# Editing an antibody Fv against a MarR-family regulator

The target is a DNA-binding transcriptional regulator of the MarR family, from Jiangella. The binder is an antibody Fv, a VH paired with a VL. Everything here is computed: a structure prediction model scores each interface, and that score, not an assay, decides how a mutant is judged.

Target sequence: MATDDAAGSPPPGFRLHYLLKRTHLHLATLVGQALEPYGVDPRELAALTLLTRGDAMSQQDLARQLQVDRTTMVAMVDRMEALELVRRRPDPADRRKNLVEPTEHGRRIGADATRAVDAAERQFLAAAPDLSGPEFRDLLWTLGRDFRH

Starting design: VH: EVQLQESGPSLVKPSQTLSLTCSVTGDPDPDEIWSWIRKFPGNKLEYMGYITFFGSTYYHPSLKSRISITRDTSKNQHYLQLSSVTTEDTATYYCANNPLDYWGEGTLVTVSA VL: DIVLTQSPATLSVTPGDSVSLSCRASQSISSYLHWYQQKSHESPRLLIKYASTLESGIPSRFSGSGSGTDFTLSINSVETEDFGMYFCQQSRSLPFTFGGGTKLEIK

Residues are numbered sequentially along each chain, not by an antibody scheme.

## How does the starting design sit?

The modelled site is mostly helical. VH covers one side. Ile33 in CDR-H1 rests against target Pro37 and Tyr38. In CDR-H2, Tyr50 hydrogen-bonds to target His105 and also lies against Ile109, Thr52 and Ser56 hydrogen-bond to target Asp112, and Phe54 covers Asp112 and Arg115. In CDR-H3, Asn98 hydrogen-bonds to the backbone of target Pro37, and Pro99 meets Glu36.

VL covers the other side. Tyr32 and Arg92 lie on target Arg79, with Tyr32 also hydrogen-bonded to it. Ser93 touches Ala82, Phe96 touches Leu83, and Leu94 nestles against Leu83 and Glu84 while pairing backbone to backbone with Ala82.

This design is the first template. Each mutant below is compared with the template of the moment.

## VL p.Ser91Tyr and VL p.Ser93Leu

Q: Two small CDR-L3 serines become larger residues. In the template, Ser91 only grazes target Arg79 and Leu83, while Ser93 sits against Ala82. What do the edits do?

A: The mutant scores far below the template, which stays unchanged. The model gives no reliable placement for it, so new contacts cannot be read. One inference is that Tyr and Leu are too bulky for a loop already close to the target.

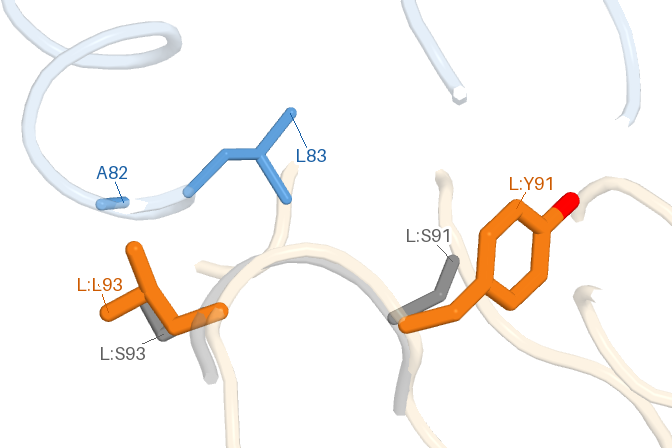
VL p.Ser91Tyr and p.Ser93Leu laid onto the earlier pose, with old side chains gray, new ones orange and target Ala82 and Leu83 blue. Dashes in these pictures mark polar contacts in a single prediction; the text counts only contacts that most of the models share.

## VH p.Phe53Gly, VH p.Thr57Asn and VH p.Asp101Ala

Q: Three VH edits fall at the margin of the interface. Phe53 in CDR-H2 and Asp101 in CDR-H3 have no steady target contact, and Thr57 only brushes target His105. Can edits here matter?

A: This mutant is predicted to bind more tightly than the template, so all three edits are carried forward. Gly53 and Ala101 still make no steady contact, and Asn57 still only brushes His105. Elsewhere, the backbone of VL Ser91 gains a hydrogen bond to target Arg79. The direct contacts of the edited residues do not explain the gain, and no single edit can be credited.

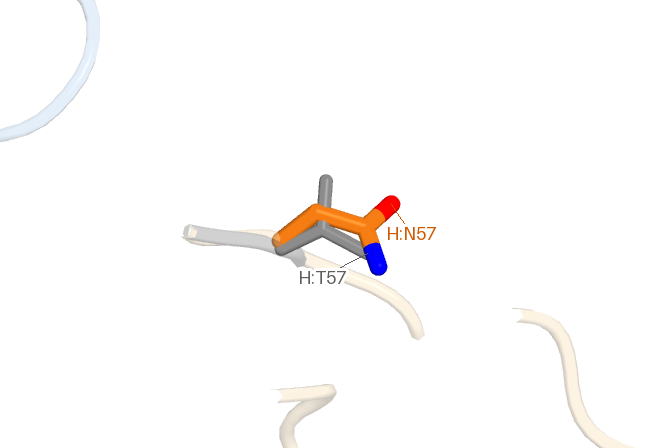
VH p.Thr57Asn, with no target residue close enough to be drawn.

## VH p.Ile33Ser, VH p.Tyr58Phe and VH p.Asn98Asp

Q: Ile33 lies on target Pro37 and Tyr38, Asn98 hydrogen-bonds to the backbone of Pro37, and Tyr58 lightly touches Glu84 and His105. What follows when all three change?

A: The combination is computed to be strongly unfavorable, and the template stands. Its pose is too uncertain to show what the new residues touch. A plausible reason is that Ser33, smaller and more polar than Ile, suits Pro37 and Tyr38 less well, though the other edits may share the blame.

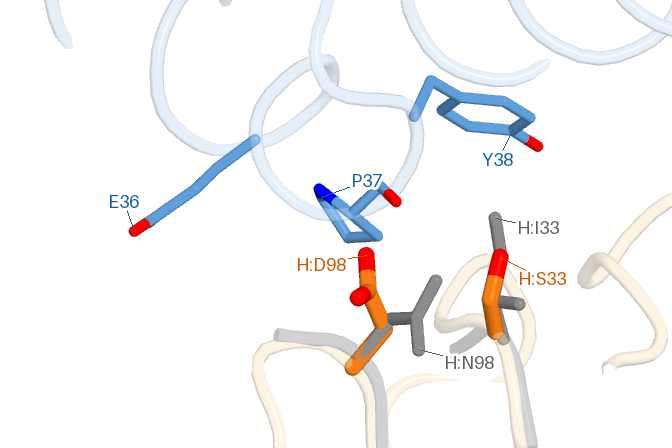
VH p.Ile33Ser and p.Asn98Asp laid onto the earlier pose, with target Glu36, Pro37 and Tyr38.

## VH p.Ile33Ala and VH p.Asn98Arg

Q: The same two VH positions change again, Ile33 to a smaller nonpolar residue and Asn98 to a long, charged one. Do their contacts with target Pro37 and Tyr38 survive?

A: Partly, yet the mutant scores far below the template and is not adopted. Ala33 keeps Pro37 but loses Tyr38. Arg98 keeps the hydrogen bond to the Pro37 backbone and now lies on Tyr38. VH Thr52 also reaches Tyr38, and VL Tyr32 hydrogen-bonds to Arg79, but VH Pro99 leaves Glu36 and the VL Ser91 backbone bond to Arg79 disappears. The smaller Ala33 probably covers less nonpolar surface, although the two edits cannot be separated.

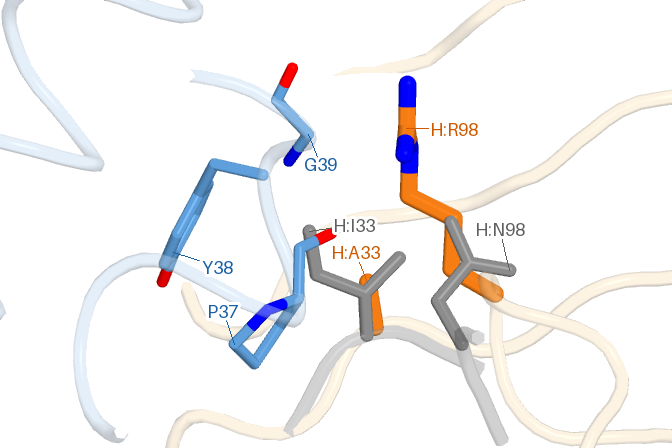
VH p.Asn98Arg and p.Ile33Ala, with target Pro37, Tyr38 and Gly39.

## VL p.Tyr32Trp, VL p.Ser91Asp and VL p.Leu94Tyr

Q: Three VL contacts are edited together. Tyr32 lies on target Arg79, the Ser91 backbone hydrogen-bonds to Arg79, and Leu94 pairs with the Ala82 backbone while resting on Leu83 and Glu84. Does the VL side tolerate this?

A: It is predicted to bind much more weakly, so the template keeps its original residues. No dependable pose emerges. Asp91 could in principle attract the positive Arg79, so charge alone does not account for the result, and the contacts leave the cause open.

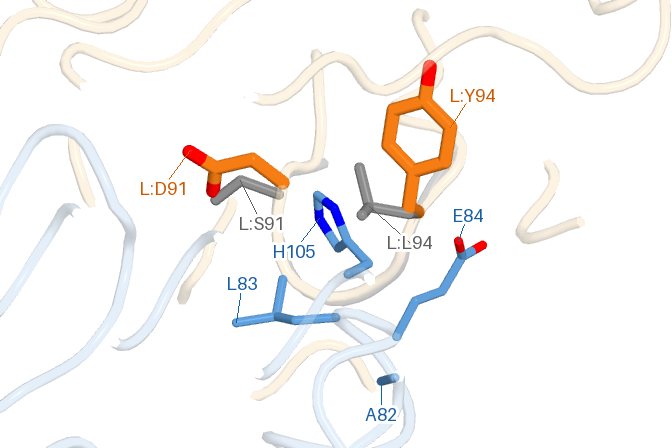
VL p.Leu94Tyr and p.Ser91Asp laid onto the earlier pose, with target Ala82, Leu83, Glu84 and His105.

## VH p.Thr52His, VL p.Tyr32Gln and VL p.Arg92His

Q: Here Thr52 gives up its place beside target Asp112, to which it hydrogen-bonds. Tyr32 and Arg92, both lying on target Arg79, change too, and Arg92 carries the same charge as Arg79. Is relieving that likeness worthwhile?

A: Not in this company: the mutant falls far below the template, which is retained. The predicted placement is too unsure to reveal new contacts. With three contact positions altered at once, the cause cannot be assigned.

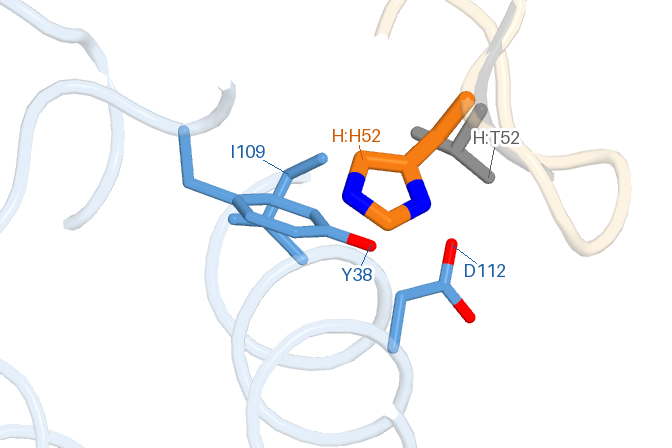
VH p.Thr52His laid onto the earlier pose, with target Tyr38, Ile109 and Asp112.

## VH p.Phe54Gly, VL p.Lys49Gly and VL p.Leu94Ala

Q: Three side chains are cut back. Phe54 covers target Asp112 and Arg115, Leu94 rests on Leu83 and Glu84, and the framework residue Lys49 merely grazes Glu36. How much do they contribute?

A: Together, apparently a great deal, since the mutant is computed to be highly unfavorable and is set aside. The model does not settle on a trustworthy pose. The likely reason is lost contact surface, because Gly and Ala offer far less than Phe and Leu.

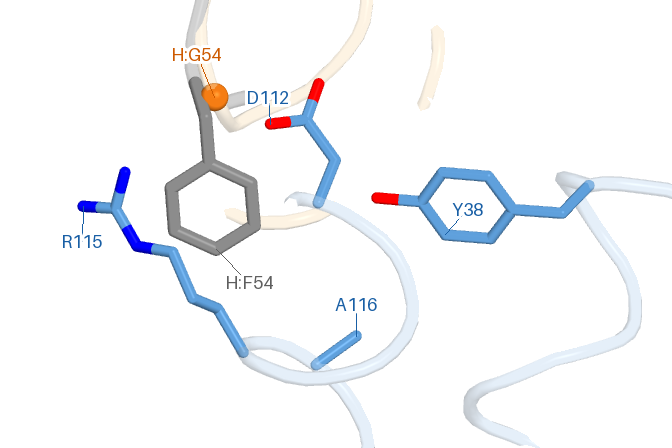
VH p.Phe54Gly laid onto the earlier pose, with target Tyr38, Asp112, Arg115 and Ala116.

## VH p.Asp31Phe, VH p.Ile33Pro and VH p.Phe54Glu

Q: Asp31 touches target Ala116, Ile33 lies on Pro37 and Tyr38, and Phe54 covers Asp112 and Arg115. Can a rearranged VH surface replace these contacts?

A: It replaces many of them, but the mutant still scores below the template, plainly though not drastically, and the template holds. Phe31 moves onto Asp112 and Arg115, and Pro33 keeps both of its neighbors. Glu54 forms a salt bridge with Arg115 and touches Arg108, but sits near the like-charged Asp112. VH Glu32 reaches Pro37, Thr52 reaches Ile109, and the Gly53 backbone bonds to Asp112. In exchange, Tyr50 leaves Ile109, and Thr52 and Ser56 lose their hydrogen bonds to Asp112. Repulsion between Glu54 and Asp112 may offset the new salt bridge.

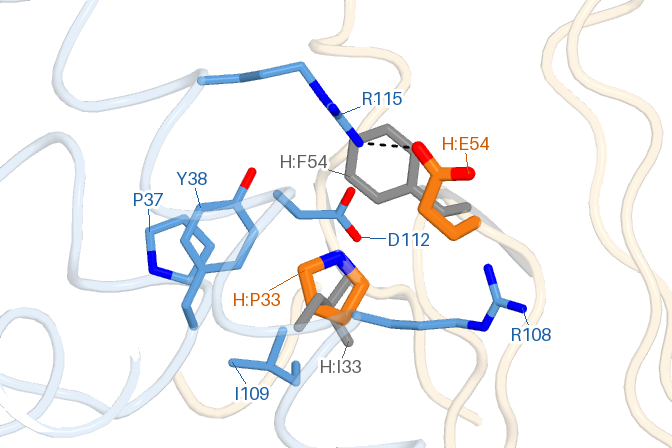
VH p.Phe54Glu and p.Ile33Pro, with the old binder laid onto the new pose and target Pro37, Tyr38, Arg108, Ile109, Asp112 and Arg115.

## VH p.Phe54Glu and VH p.Asn57Thr

Q: Glu54 returns without the CDR-H1 edits, replacing the Phe on target Asp112 and Arg115. Asn57, which just brushes His105, goes back to the starting Thr. Does Glu fare better here?

A: No, this version is predicted to bind far more weakly, and neither edit is kept. Its contacts cannot be read with confidence. Like charge between Glu54 and target Asp112 again offers a reasonable explanation, but Thr57 may also contribute.

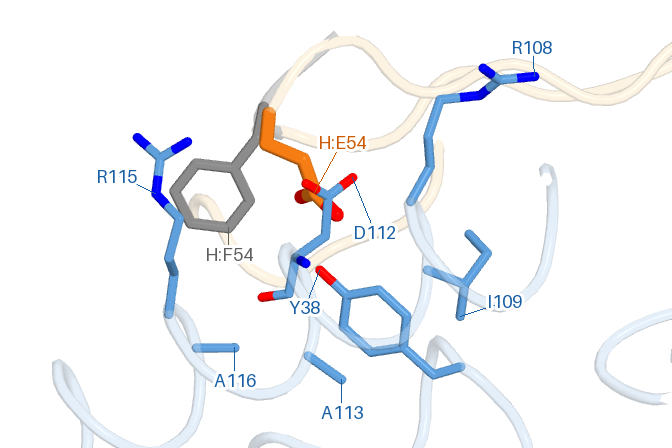
VH p.Phe54Glu laid onto the earlier pose, with target Tyr38, Arg108, Ile109, Asp112, Ala113, Arg115 and Ala116.

## VH p.Asp31Lys, VH p.Thr52Lys and VL p.Leu94Trp

Q: Two lysines enter VH, one replacing Asp31 on target Ala116 and the other replacing Thr52, which hydrogen-bonds to Asp112. In VL, Trp replaces Leu94, the residue on Leu83 and Glu84. Does added charge and bulk help?

A: The mutant lands far below the template, and nothing carries over. Its pose is not credible enough to interpret. Lys52 could in principle pair with the negative Asp112, so simple charge matching does not foretell this result, and the cause remains open.

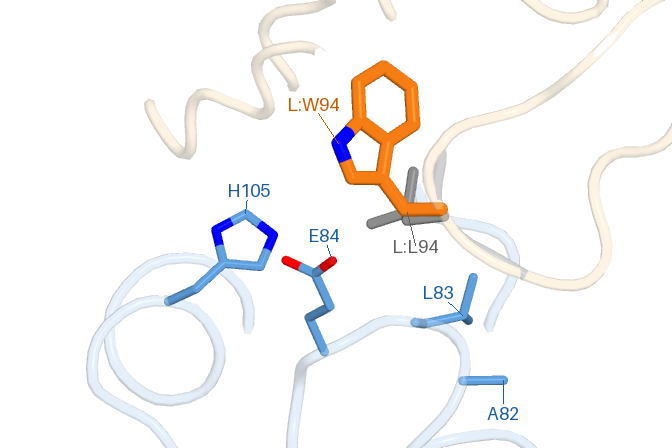
VL p.Leu94Trp laid onto the earlier pose, with target Ala82, Leu83, Glu84 and His105.

## VH p.Phe54Glu and VL p.Ile29Val

Q: Glu54 appears once more, now beside a mild trim of VL Ile29 in CDR-L1, which has no steady target contact. What happens with so quiet a partner?

A: The pair is computed to be very unfavorable, leaving the template as it was. Once again no firm pose is available. Because Ile to Val is a small change away from the target, Glu54 beside Asp112 is the likelier problem, but this remains an inference.

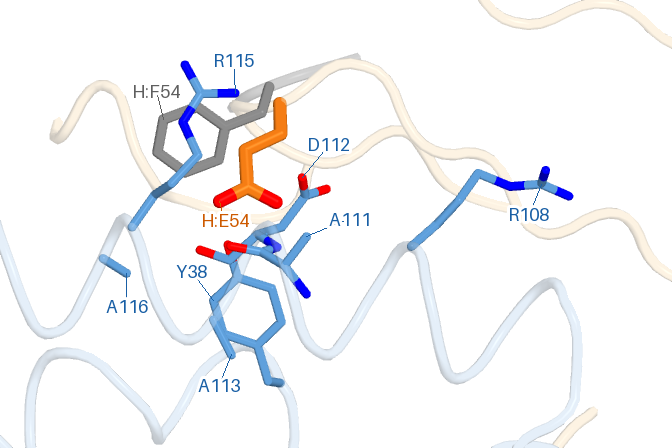
VH p.Phe54Glu laid onto the earlier pose, with target Tyr38, Arg108, Ala111, Asp112, Ala113, Arg115 and Ala116.

## VH p.Asp31His and VL p.Tyr50Arg

Q: Asp31 in CDR-H1 rests on target Ala116, and Tyr50 in CDR-L2 just reaches Glu36. What do His and Arg bring to these places?

A: The mutant scores above the template, and both edits join it. His31 still rests on Ala116, while Arg50 forms a salt bridge with target Glu36. The VL Ser91 backbone bond to Arg79 is lost. Opposite charges at Arg50 and Glu36 plausibly help, though His31 may share in the gain.

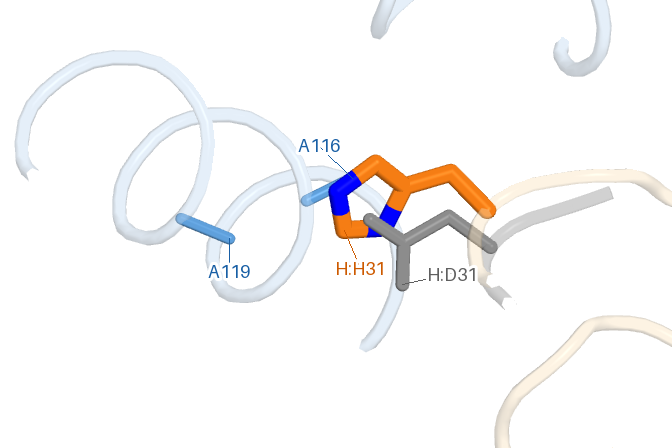
VH p.Asp31His, with target Ala116 and Ala119.

## VH p.Phe54Met, VH p.Tyr58Ile and VL p.Leu94Met

Q: Three side chains give way to flexible or branched nonpolar ones. Phe54 covers target Asp112 and Arg115, Tyr58 skims Glu84 and His105, and Leu94 sits on Leu83 and Glu84. Is nonpolar character enough?

A: Not in this combination, which is predicted to bind much more weakly than the updated template. The pose is too doubtful to give contacts. Met54 and Ile58 both lack the aromatic ring they replace, which may matter, but the edits are not separated.

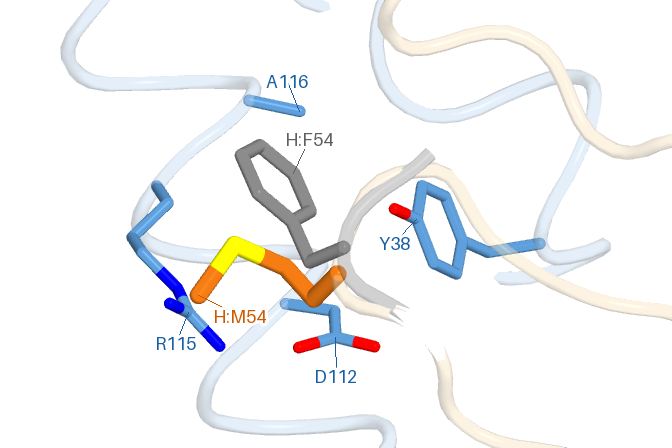
VH p.Phe54Met laid onto the earlier pose, with target Tyr38, Asp112, Arg115 and Ala116.

## VH p.Phe54Ile and VH p.Ser56Gly

Q: Both edits lie in CDR-H2 near target Asp112. Phe54 covers it along with Arg115, and Ser56 hydrogen-bonds to it. Can Ile and Gly take over?

A: They do so poorly: the mutant scores far below the template and is dropped. Ile54 touches Arg108 and Asp112 but no longer Arg115, and Gly56 only skims Arg108. His31 gains a backbone hydrogen bond to Tyr38 and contact with Arg115, and the Gly53 backbone bonds to Asp112. However, Thr52 loses its hydrogen bond to Asp112. Gly56 has no side chain to restore the bond Ser56 made, a likely part of the cost.

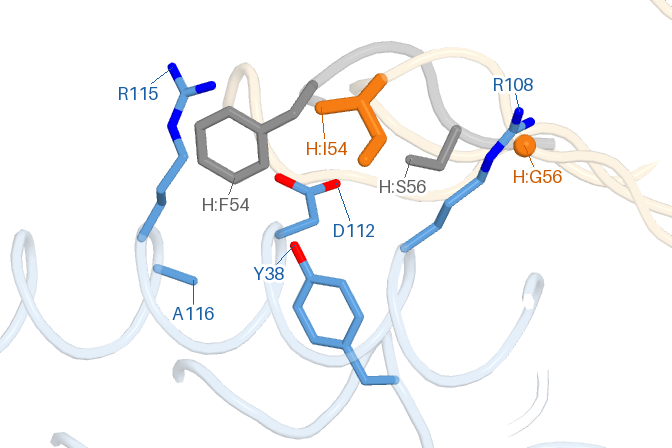
VH p.Phe54Ile and p.Ser56Gly, with target Tyr38, Arg108, Asp112, Arg115 and Ala116.

## Which design comes out best?

The overall best is the template carrying VH p.Asp31His, p.Phe53Gly, p.Thr57Asn and p.Asp101Ala with VL p.Tyr50Arg. It scores far above the starting design, and its predicted interface is confident.

Final design: VH: EVQLQESGPSLVKPSQTLSLTCSVTGDPDPHEIWSWIRKFPGNKLEYMGYITGFGSNYYHPSLKSRISITRDTSKNQHYLQLSSVTTEDTATYYCANNPLAYWGEGTLVTVSA VL: DIVLTQSPATLSVTPGDSVSLSCRASQSISSYLHWYQQKSHESPRLLIKRASTLESGIPSRFSGSGSGTDFTLSINSVETEDFGMYFCQQSRSLPFTFGGGTKLEIK

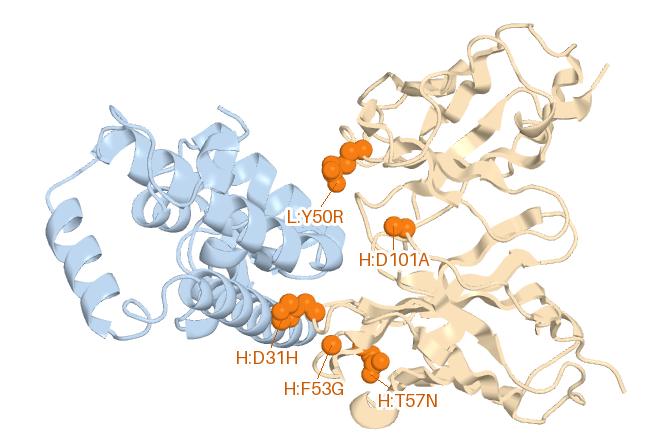
The whole final complex, with the target pale blue, the binder pale orange and the side chains that differ from the start as orange spheres.

## What does this target want from a binder?

The predictions favor an aromatic Phe at VH 54, over target Asp112 and Arg115. Gly, Glu, Met and Ile all accompany losses there, always alongside another edit. Glu is the least promising, since it recurs with different partners and sits near Asp112. Small hydroxyl side chains at VH 52 and 56 suit Asp112 by hydrogen bonding.

At VH 33, a nonpolar side chain as large as Ile fits Pro37 and Tyr38. Ser and Ala accompany large losses, and Pro keeps the contacts without a better score. Asn at VH 98 holds the Pro37 backbone, but Arg can hold it too, so that bond alone is not enough.

On VL, Leu94 is best left alone: Tyr, Ala, Trp and Met all appear in failing combinations, though none is tested by itself. Tyr32 and Arg92 on target Arg79 also merit caution. A positive residue at VL 50 is favored opposite Glu36, with His at VH 31 as its untested partner in credit.

Finally, edits at the margin can help, as VH 53, 57 and 101 do together, even when contacts do not show why. The predictions advise against changing several central contacts at once.